# Side-chain replacements in a minibinder against a DUF448 protein

The target was a DUF448 domain-containing protein from Bacillota, possibly a single domain of it: MKERKVPMRRCIGCMESKEKHCLIRIVNCDGSLKADPKGKANGRGTYVCADNIKCLEKAFKRKSFERNLNVAVSDENKAELLRQVKELSEMNER

The starting design was a 91-residue minibinder: GGYYEIELPEDDQTDVDLIVYFFPLPPRDKRRAQRYLELIRQSRGRRQLYYLLRIYRILRRNEGRNKNPERNRRTIREFREIIYEFYRRLQ

Co-folded model of the target and the binder:
């Protein structure tokens, strides 16, 4: 039997299911959220659209990471994660 | 351990959490589904499968809510795939 197609995951911002390569994994690493573009970091993860920073912003506004990853997210962590995702999103545009 | 130690994968638990949070459910059904999510976190194996099936029934009952029933059907189908893959691992 053939292998299944590329795994799908749901963006925590827009709630649309997309192929994993269209998404950036966000992981709770010892109480701090980090972008995990290669998908290899240990821990519980969730996903946001790589091409739309508004999805990450929406997730912060709704406290989606706190609820779903059981993590306290500082303002400094939010700012750093926004920078990381913006950089990854801009690389995709180029 | 065998099947008794198998847990629903963490990323799948996240997807299930998101589905329940955003699916168009009336307040009573939302509260009930959220209670099953808590029970999933406190259990493993066949108990998790049982609670997933209870959530699935709640989603099916609400398939026609809001203006986008096709999105609801797609979401329910994706939820069933999570259940089916977990069921296979429990055998």
């Amino acid at each position: 039997m053939k292998e299944r197609k590329v795994p799908m995951r749901r963006c925590i911002g827009c709630m649309e299911s997309k192929e994993k390569h269209c998404l950036i994994r966000i992981v709770n690493c010892d109480g701090s959220l980090k972008a995990d573009p290669k998908g290899k970091a240990n821990g519980r993860g969730t996903y946001v659209c790589a091409d739309n920073i508004k999805c990450l912003e929406k997730a912060f506004k709704r406290k989606s990471f706190e609820r779903n990853l059981n993590v306290a997210v500082s303002d400094e962590n939010k700012a750093e994660l926004l920078r990381q995702v913006k950089e990854l999103s801009e690389m995709n545009e180029r | 351990g065998g099947y008794y130690e198998i847990e629903l994968p963490e990323d799948d638990q996240t997807d299930v959490d998101l589905i329940v949070y955003f699916f168009p459910l009336p307040p009573r059904d939302k509260r009930r589904a959220q209670r099953y999510l808590e029970l999933i976190r406190q259990s493993r194996g066949r108990r998790q499968l049982y609670y997933l099936l209870r959530i699935y029934r709640i989603l099916r009952r609400n398939e026609g809510r809001n203006k986008n029933p096709e999105r609801n059907r797609r979401t329910i189908r994706e939820f069933r795939e999570i259940i089916y893959e977990f069921y296979r691992r429990l055998q």

The site on the target included strand residues Met8 to Arg10, Met15 to Ser17, Arg25 and Gly45 to Tyr47, loop residues such as Pro7, Ile12 and Arg44, and helical residues Arg67 to Leu69. All structures and binding effects came from computed models of the interface, and none was measured. Each variant was compared with the template, the best design up to that point. The starting design, the first template, could not be placed reliably on the target.

## 1. F22L

Phe22, in the binder's first helix, had no assignable partner. F22L was predicted to be neutral for binding relative to the template, and was not kept. Leu22 rested against target Met15, a reasonable nonpolar pairing that apparently offered no net advantage.

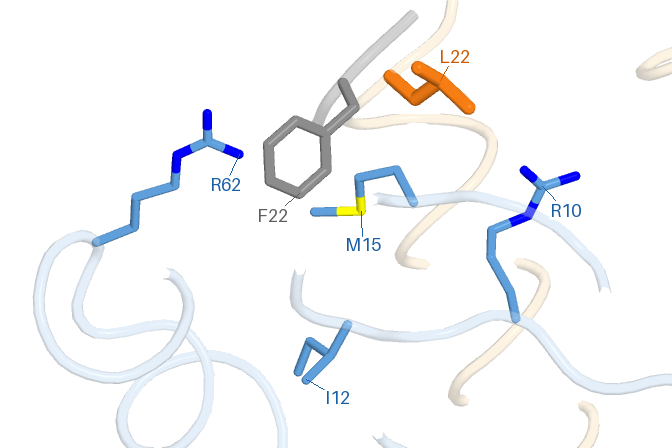
F22L with target Arg10, Ile12, Met15 and Arg62; in the close-ups the old side chain is gray, the new one orange and the target's residues blue. In every panel, a dashed line is a polar contact in that particular model; the description keeps to bonds found in a majority of the models.

## 2. E10R + D11S + E81K

These replacements removed acids from the binder's first helix (Glu10, Asp11) and fourth (Glu81), none with known contacts. The variant ranked below the template in predicted binding. Its placement remained uncertain, but added positive charge may have suited an arginine-rich site poorly.

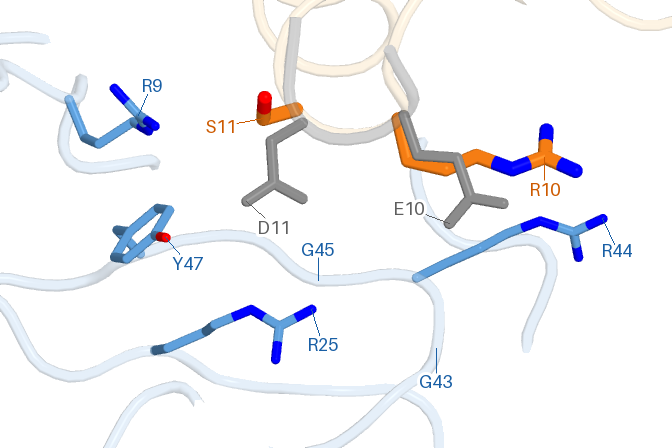
E10R and D11S near target Arg9, Arg25, Arg44 and Tyr47.

## 3. L18F + F22Y

Binder Leu18 and Phe22, a helical turn apart, also lacked defined partners. In the predictions, L18F + F22Y seemed to hurt. No dependable complex emerged to show whether either new ring was responsible.

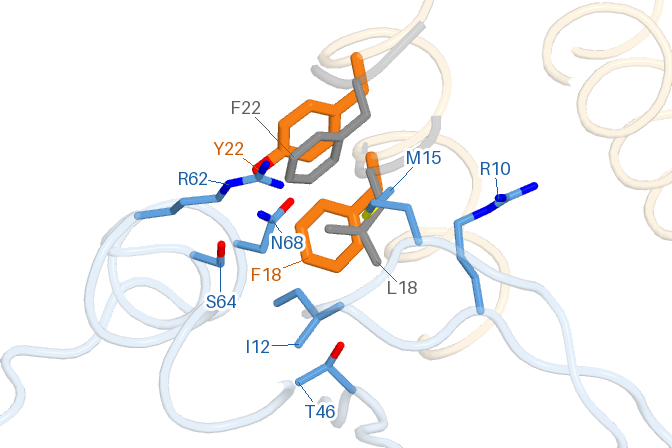
L18F and F22Y near target Arg10, Ile12, Met15 and Asn68.

## 4. D17L + R74M

Nonpolar side chains replaced binder Asp17 in the first helix and Arg74 in the fourth, whose contacts were unknown. With this pair, the binder was expected to grip the target less well. The models again settled on no clear arrangement, leaving the loss unexplained.

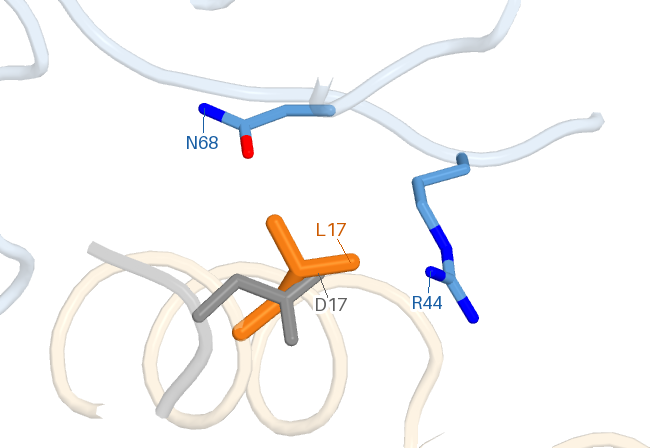
D17L near target Arg44 and Asn68.

## 5. Y21E + I82R

Binder Tyr21 in the first helix and Ile82 in the fourth had no established partners. Y21E + I82R was predicted to benefit binding, and the variant became the template.

The binder now took up a defined position. Its Glu21 formed a salt bridge with target Arg67, while its Arg82 hydrogen-bonded to the backbone of target Met8, despite lying near the like charge of target Arg9. Either interaction could have helped to fix the orientation.

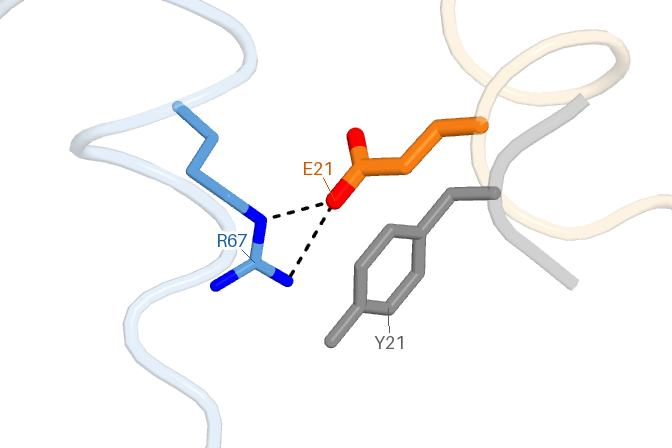
Y21E with target Arg67.

## 6. G2H + F22D + E85R

In the binder, loop residue Gly2 had no stable contact, Phe22 lay against target Met15, and Glu85 in the fourth helix grazed target Lys5. With these replacements, the binder ranked far above the template in predicted binding, and all three were carried forward.

Neither His2 nor Arg85 held a partner, and Asp22 still lay against target Met15. Elsewhere, binder Glu10, Asp15 and Leu18 gained packing against target Arg44, Arg9 and Arg10, respectively. An extra acid facing this basic surface may have seated the first helix better, although its contribution was not isolated.

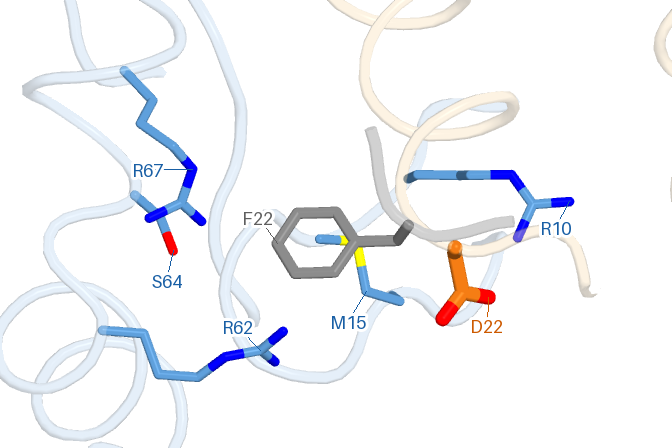
F22D with target Arg10, Met15, Arg62 and Arg67.

## 7. N66G

Asn66, in a binder loop, made no lasting contact with the target. The N66G change seemed to help predicted binding and joined the template. Gly66 made no contact either, so the interface did not explain the gain. Glycine tolerates unusual backbone angles and may have eased the loop.

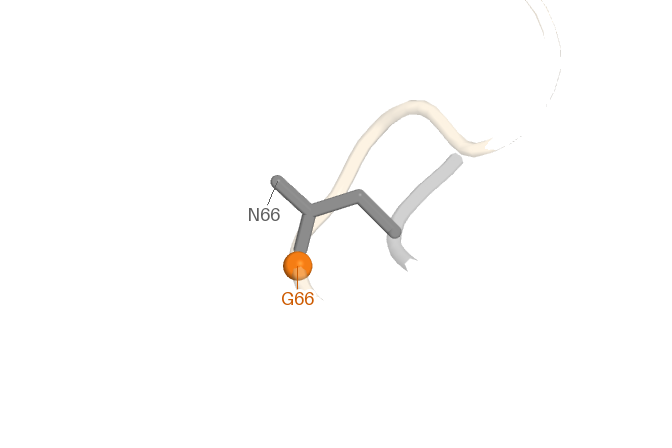
N66G, with no target residue close enough to be drawn.

## 8. V16L + D17E

Both replacements lengthened first-helix side chains: binder Val16 had no regular partner, and Asp17 brushed target Asn68. The modelled binder gripped the target worse, and the template stood. Leu16 and Glu17 behaved much like their predecessors, but binder Arg82 came near target Arg9, a possible source of repulsion.

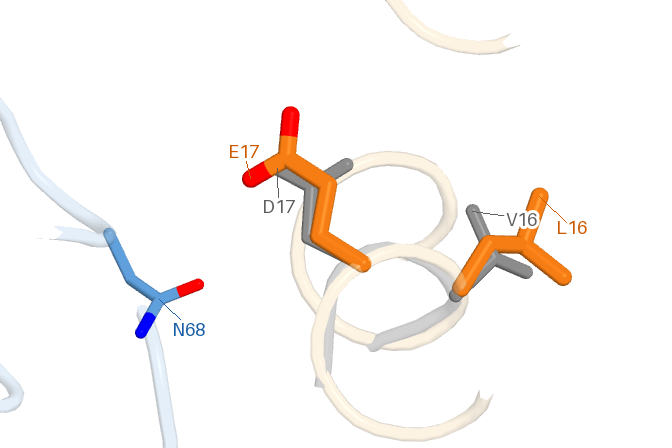
V16L and D17E with target Asn68.

## 9. D17Q

Binder Asp17, marginally in touch with target Asn68, was exchanged for a longer, neutral amide. D17Q was computed to be detrimental to binding.

Gln17 hydrogen-bonded to target Arg44 and Asn68 and packed against the latter. However, binder Arg82 lost its hydrogen bond to the target's Met8 backbone and approached target Arg9. The local gains may have been paid for by a less favorable fit elsewhere.

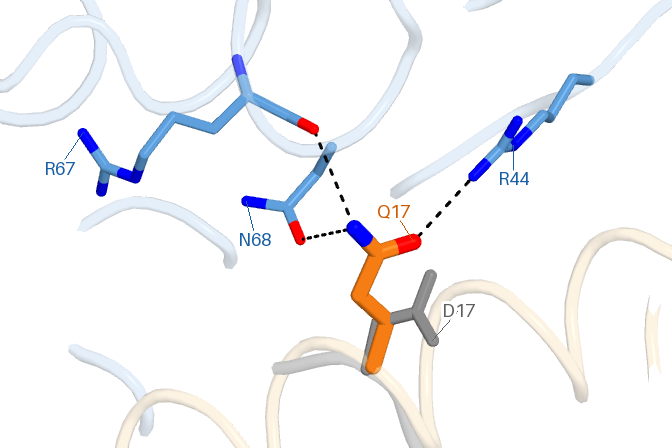
D17Q with target Arg44, Arg67 and Asn68.

## 10. L18K

Binder Leu18 nestled among target Arg10, Ile12, Met15 and Asn68. With L18K, the binder fell far below the template in predicted binding and could no longer be placed reliably. Lysine probably fared badly because it brought a charge into a largely nonpolar patch, beside an arginine.

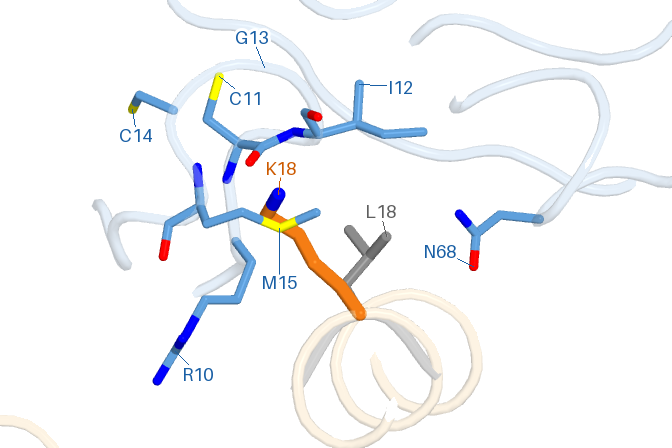
L18K, laid onto the template's pose, with target Arg10, Ile12, Met15 and Asn68.

## 11. L18D + E78Q

Binder Leu18 occupied the patch around target Ile12 and Met15. Glu78, in the binder's fourth helix, formed a salt bridge with target Arg10 and a hydrogen bond with target Ser17. The combined change seemed to hurt predicted binding severely.

No well-defined complex remained. Aspartate lacks leucine's nonpolar bulk and glutamine cannot form a salt bridge, so either replacement could have contributed.

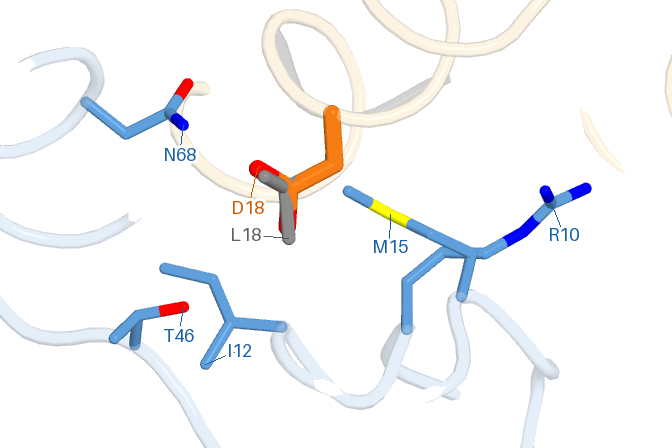
L18D, laid onto the template's pose, with target Arg10, Ile12, Met15 and Asn68.

## 12. D17N + R89F

Binder Asp17 skimmed target Asn68, and Arg89 in the fourth helix had no persistent partner. With D17N + R89F, the predicted grip was about the same, and the template was retained.

Asn17 only grazed target Arg44 and Asn68, and Phe89 stayed unengaged. Since leucine, glutamate and glutamine had all appeared in lower-ranked variants, shortness may have mattered more than charge at binder position 17.

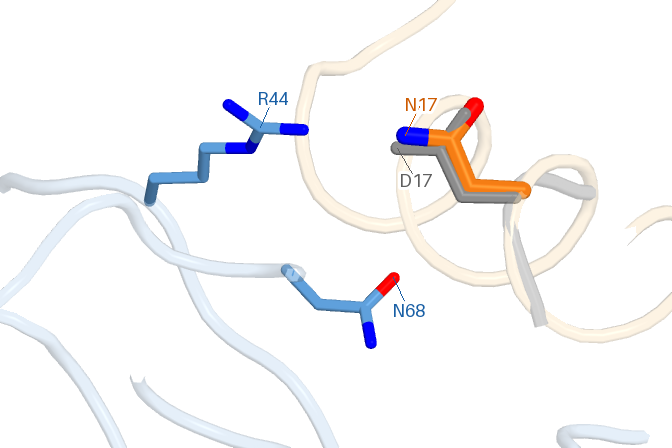
D17N with target Arg44 and Asn68.

## 13. L18M + E21Y + R71I

Binder Leu18 filled its patch, while Glu21 paired with target Arg67 and hydrogen-bonded to target Asn68. Binder Arg71, in the fourth helix, lay near target Arg10, formed a salt bridge with target Glu16 and hydrogen-bonded to the target's Met15 backbone. The combination was predicted to be strongly detrimental to binding.

Met18 kept leucine's partners except target Asn68, Tyr21 merely leaned on target Arg67, and Ile71 disengaged. The lost polar interactions on both helices were the likeliest cause.

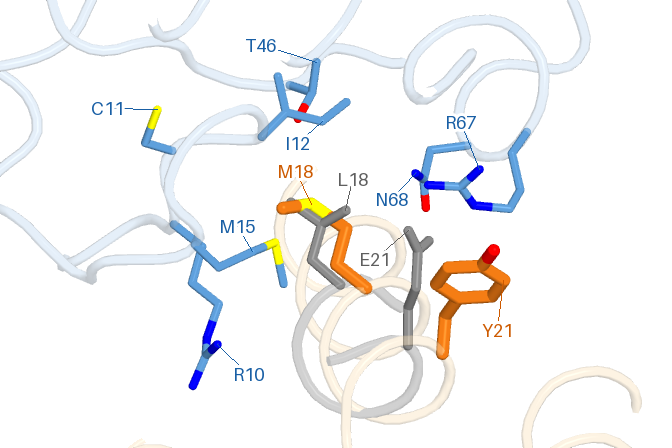
L18M and E21Y with target Arg10, Ile12, Met15, Arg67 and Asn68.

## 14. E21T

Here binder Glu21, the partner of target Arg67 and Asn68, was replaced alone. With E21T, the binder ranked far below the template in predicted binding.

Thr21, short and uncharged, held neither partner. Binder Glu81 gained packing against target Lys5, but binder Arg82 lost its backbone hydrogen bond and neared target Arg9. Glutamate's reach and charge thus appeared important for anchoring the binder.

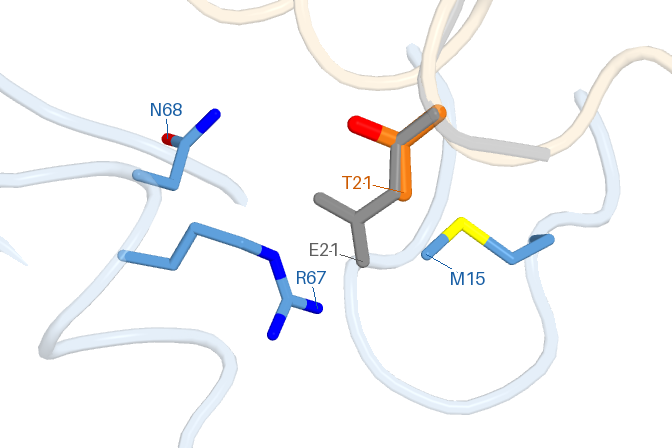
E21T with target Met15, Arg67 and Asn68.

## 15. L18I

Binder Leu18, in contact with target Arg10, Ile12, Met15 and Asn68, was exchanged for its isomer. The L18I change seemed to hurt predicted binding.

Ile18 reached only target Ile12 and Met15. Binder Arg74 gained a salt bridge with target Glu16, while binder Arg82 lost its hydrogen bond to target Met8. Isoleucine branches closer to the backbone, so the patch probably selected for shape as well as hydrophobicity.

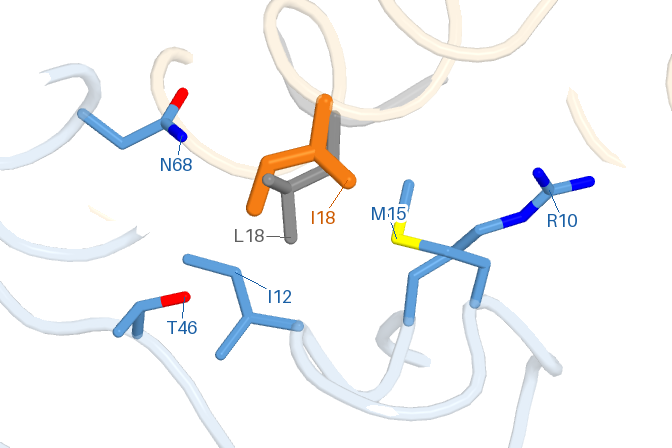
L18I with target Arg10, Ile12, Met15 and Asn68.

## 16. D22Y + T75E

In the current template, binder Asp22 lay against target Met15 and formed a salt bridge with target Arg10, to which binder Thr75 hydrogen-bonded from the fourth helix. With D22Y + T75E, the modelled grip was far worse.

Tyr22 kept only the Met15 contact, and Glu75 took up a salt bridge with target Arg10. Binder Arg82 again left the target backbone and approached target Arg9. Moving the acid between helices apparently did not preserve the fit, though the ring's bulk could also have interfered.

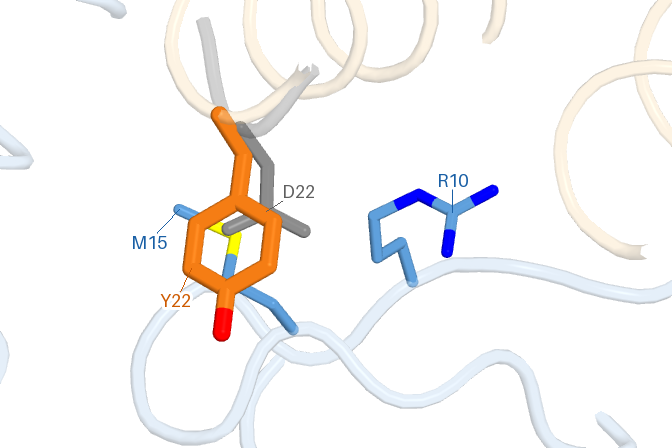
D22Y with target Arg10 and Met15.

## 17. E10M + L18M + E21K

Binder Glu10 rested on target Arg44, Leu18 sat in its patch, and Glu21 engaged target Arg67 and Asn68. These replacements were computed to be highly detrimental to binding.

Met18 retained all of leucine's partners, whereas Met10 only brushed target Arg44. Lys21 still hydrogen-bonded to target Asn68 but lost the salt bridge. Charge reversal beside target Arg67 was the leading suspect, consistent with the effect of E21T.

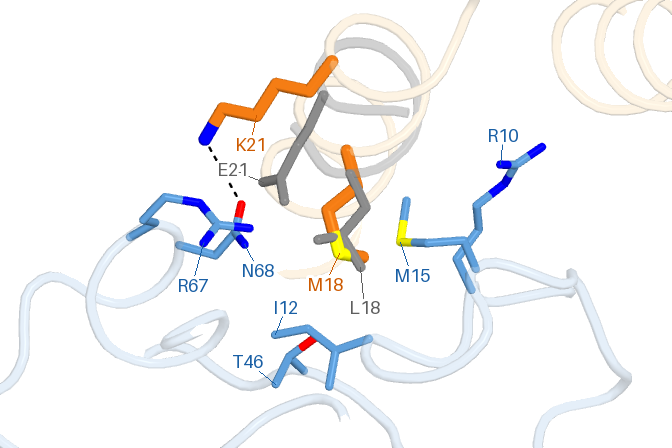
L18M and E21K with target Arg10, Ile12, Met15, Arg67 and Asn68.

## 18. D11E + D15P + T75E

Binder Asp11 formed a salt bridge with target Arg25, and both packed against and hydrogen-bonded to target Tyr47 and the Gly45 backbone. Binder Asp15 lay against target Arg9 and hydrogen-bonded to the Arg10 backbone, while binder Thr75 also bonded to that arginine. The variant ranked far below the template in predicted binding.

Its position on the target became uncertain. Proline may have distorted the first helix, and the longer glutamates may have overshot closely spaced partners.

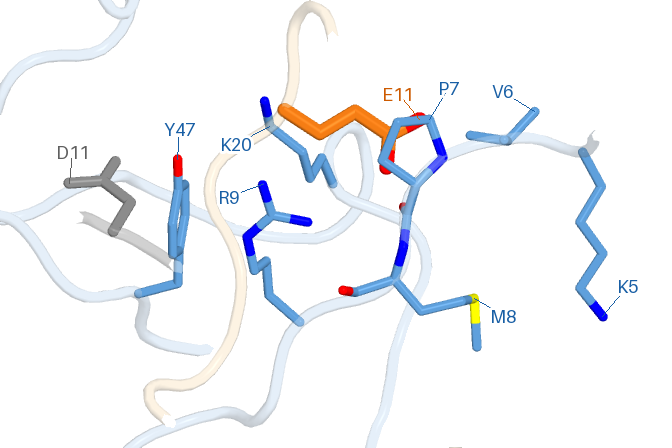
D11E, laid onto the template's pose, with target Pro7, Met8, Arg9 and Tyr47.

## 19. D11T + D15N

Neutral polar residues replaced binder Asp11, which engaged target Arg25, Gly45 and Tyr47, and binder Asp15, which engaged target Arg9 and Arg10. The change seemed to hurt predicted binding greatly, and no reliable arrangement was found. Both replacements could still form hydrogen bonds, suggesting that a carboxylate was needed at one or both positions.

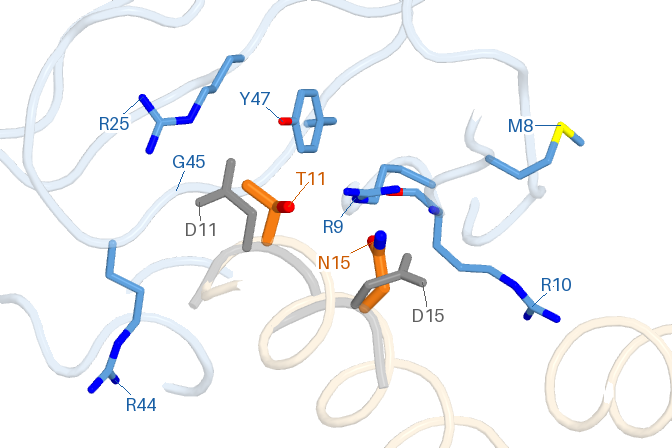
D11T and D15N, laid onto the template's pose, with target Arg9, Arg10, Arg25, Gly45 and Tyr47.

## The resulting design

The best design was variant 7, carrying G2H + Y21E + F22D + N66G + I82R + E85R: GHYYEIELPEDDQTDVDLIVEDFPLPPRDKRRAQRYLELIRQSRGRRQLYYLLRIYRILRRNEGRGKNPERNRRTIREFRERIYRFYRRLQ

It ranked far above the starting design in predicted binding, and its interface was modelled with confidence.

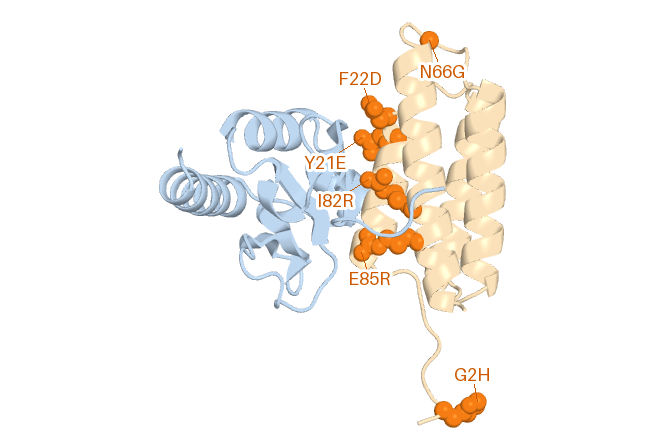
The final complex, with the target pale blue, the binder pale orange and side chains that differ from the start as orange spheres.

## What the target asks of a binder

The predictions favored an acidic first helix built around a leucine. Single replacements gave the firmest evidence, supporting binder Leu18 against target Arg10, Ile12, Met15 and Asn68, and binder Glu21 against target Arg67 and Asn68. Combined replacements supported short acids at binder position 11 (for target Arg25, Gly45 and Tyr47), position 15 (for target Arg9 and Arg10) and position 22 (for target Arg10). Binder Asp12 also paired with target Arg9 but was never varied.

On the fourth helix, the favored design presented Thr75 and Glu78 to target Arg10, Arg71 to target Glu16, and Arg82 to the target's Met8 backbone, although none was tested alone. Away from the interface, glycine was preferred to asparagine at binder position 66.

The predictions argued against charge or branching near the backbone at binder position 18, longer side chains at 17, and removal of the acids at 11, 15, 21 and 22. A new hydrogen bond or salt bridge was no guarantee of improvement when established contacts were lost with it.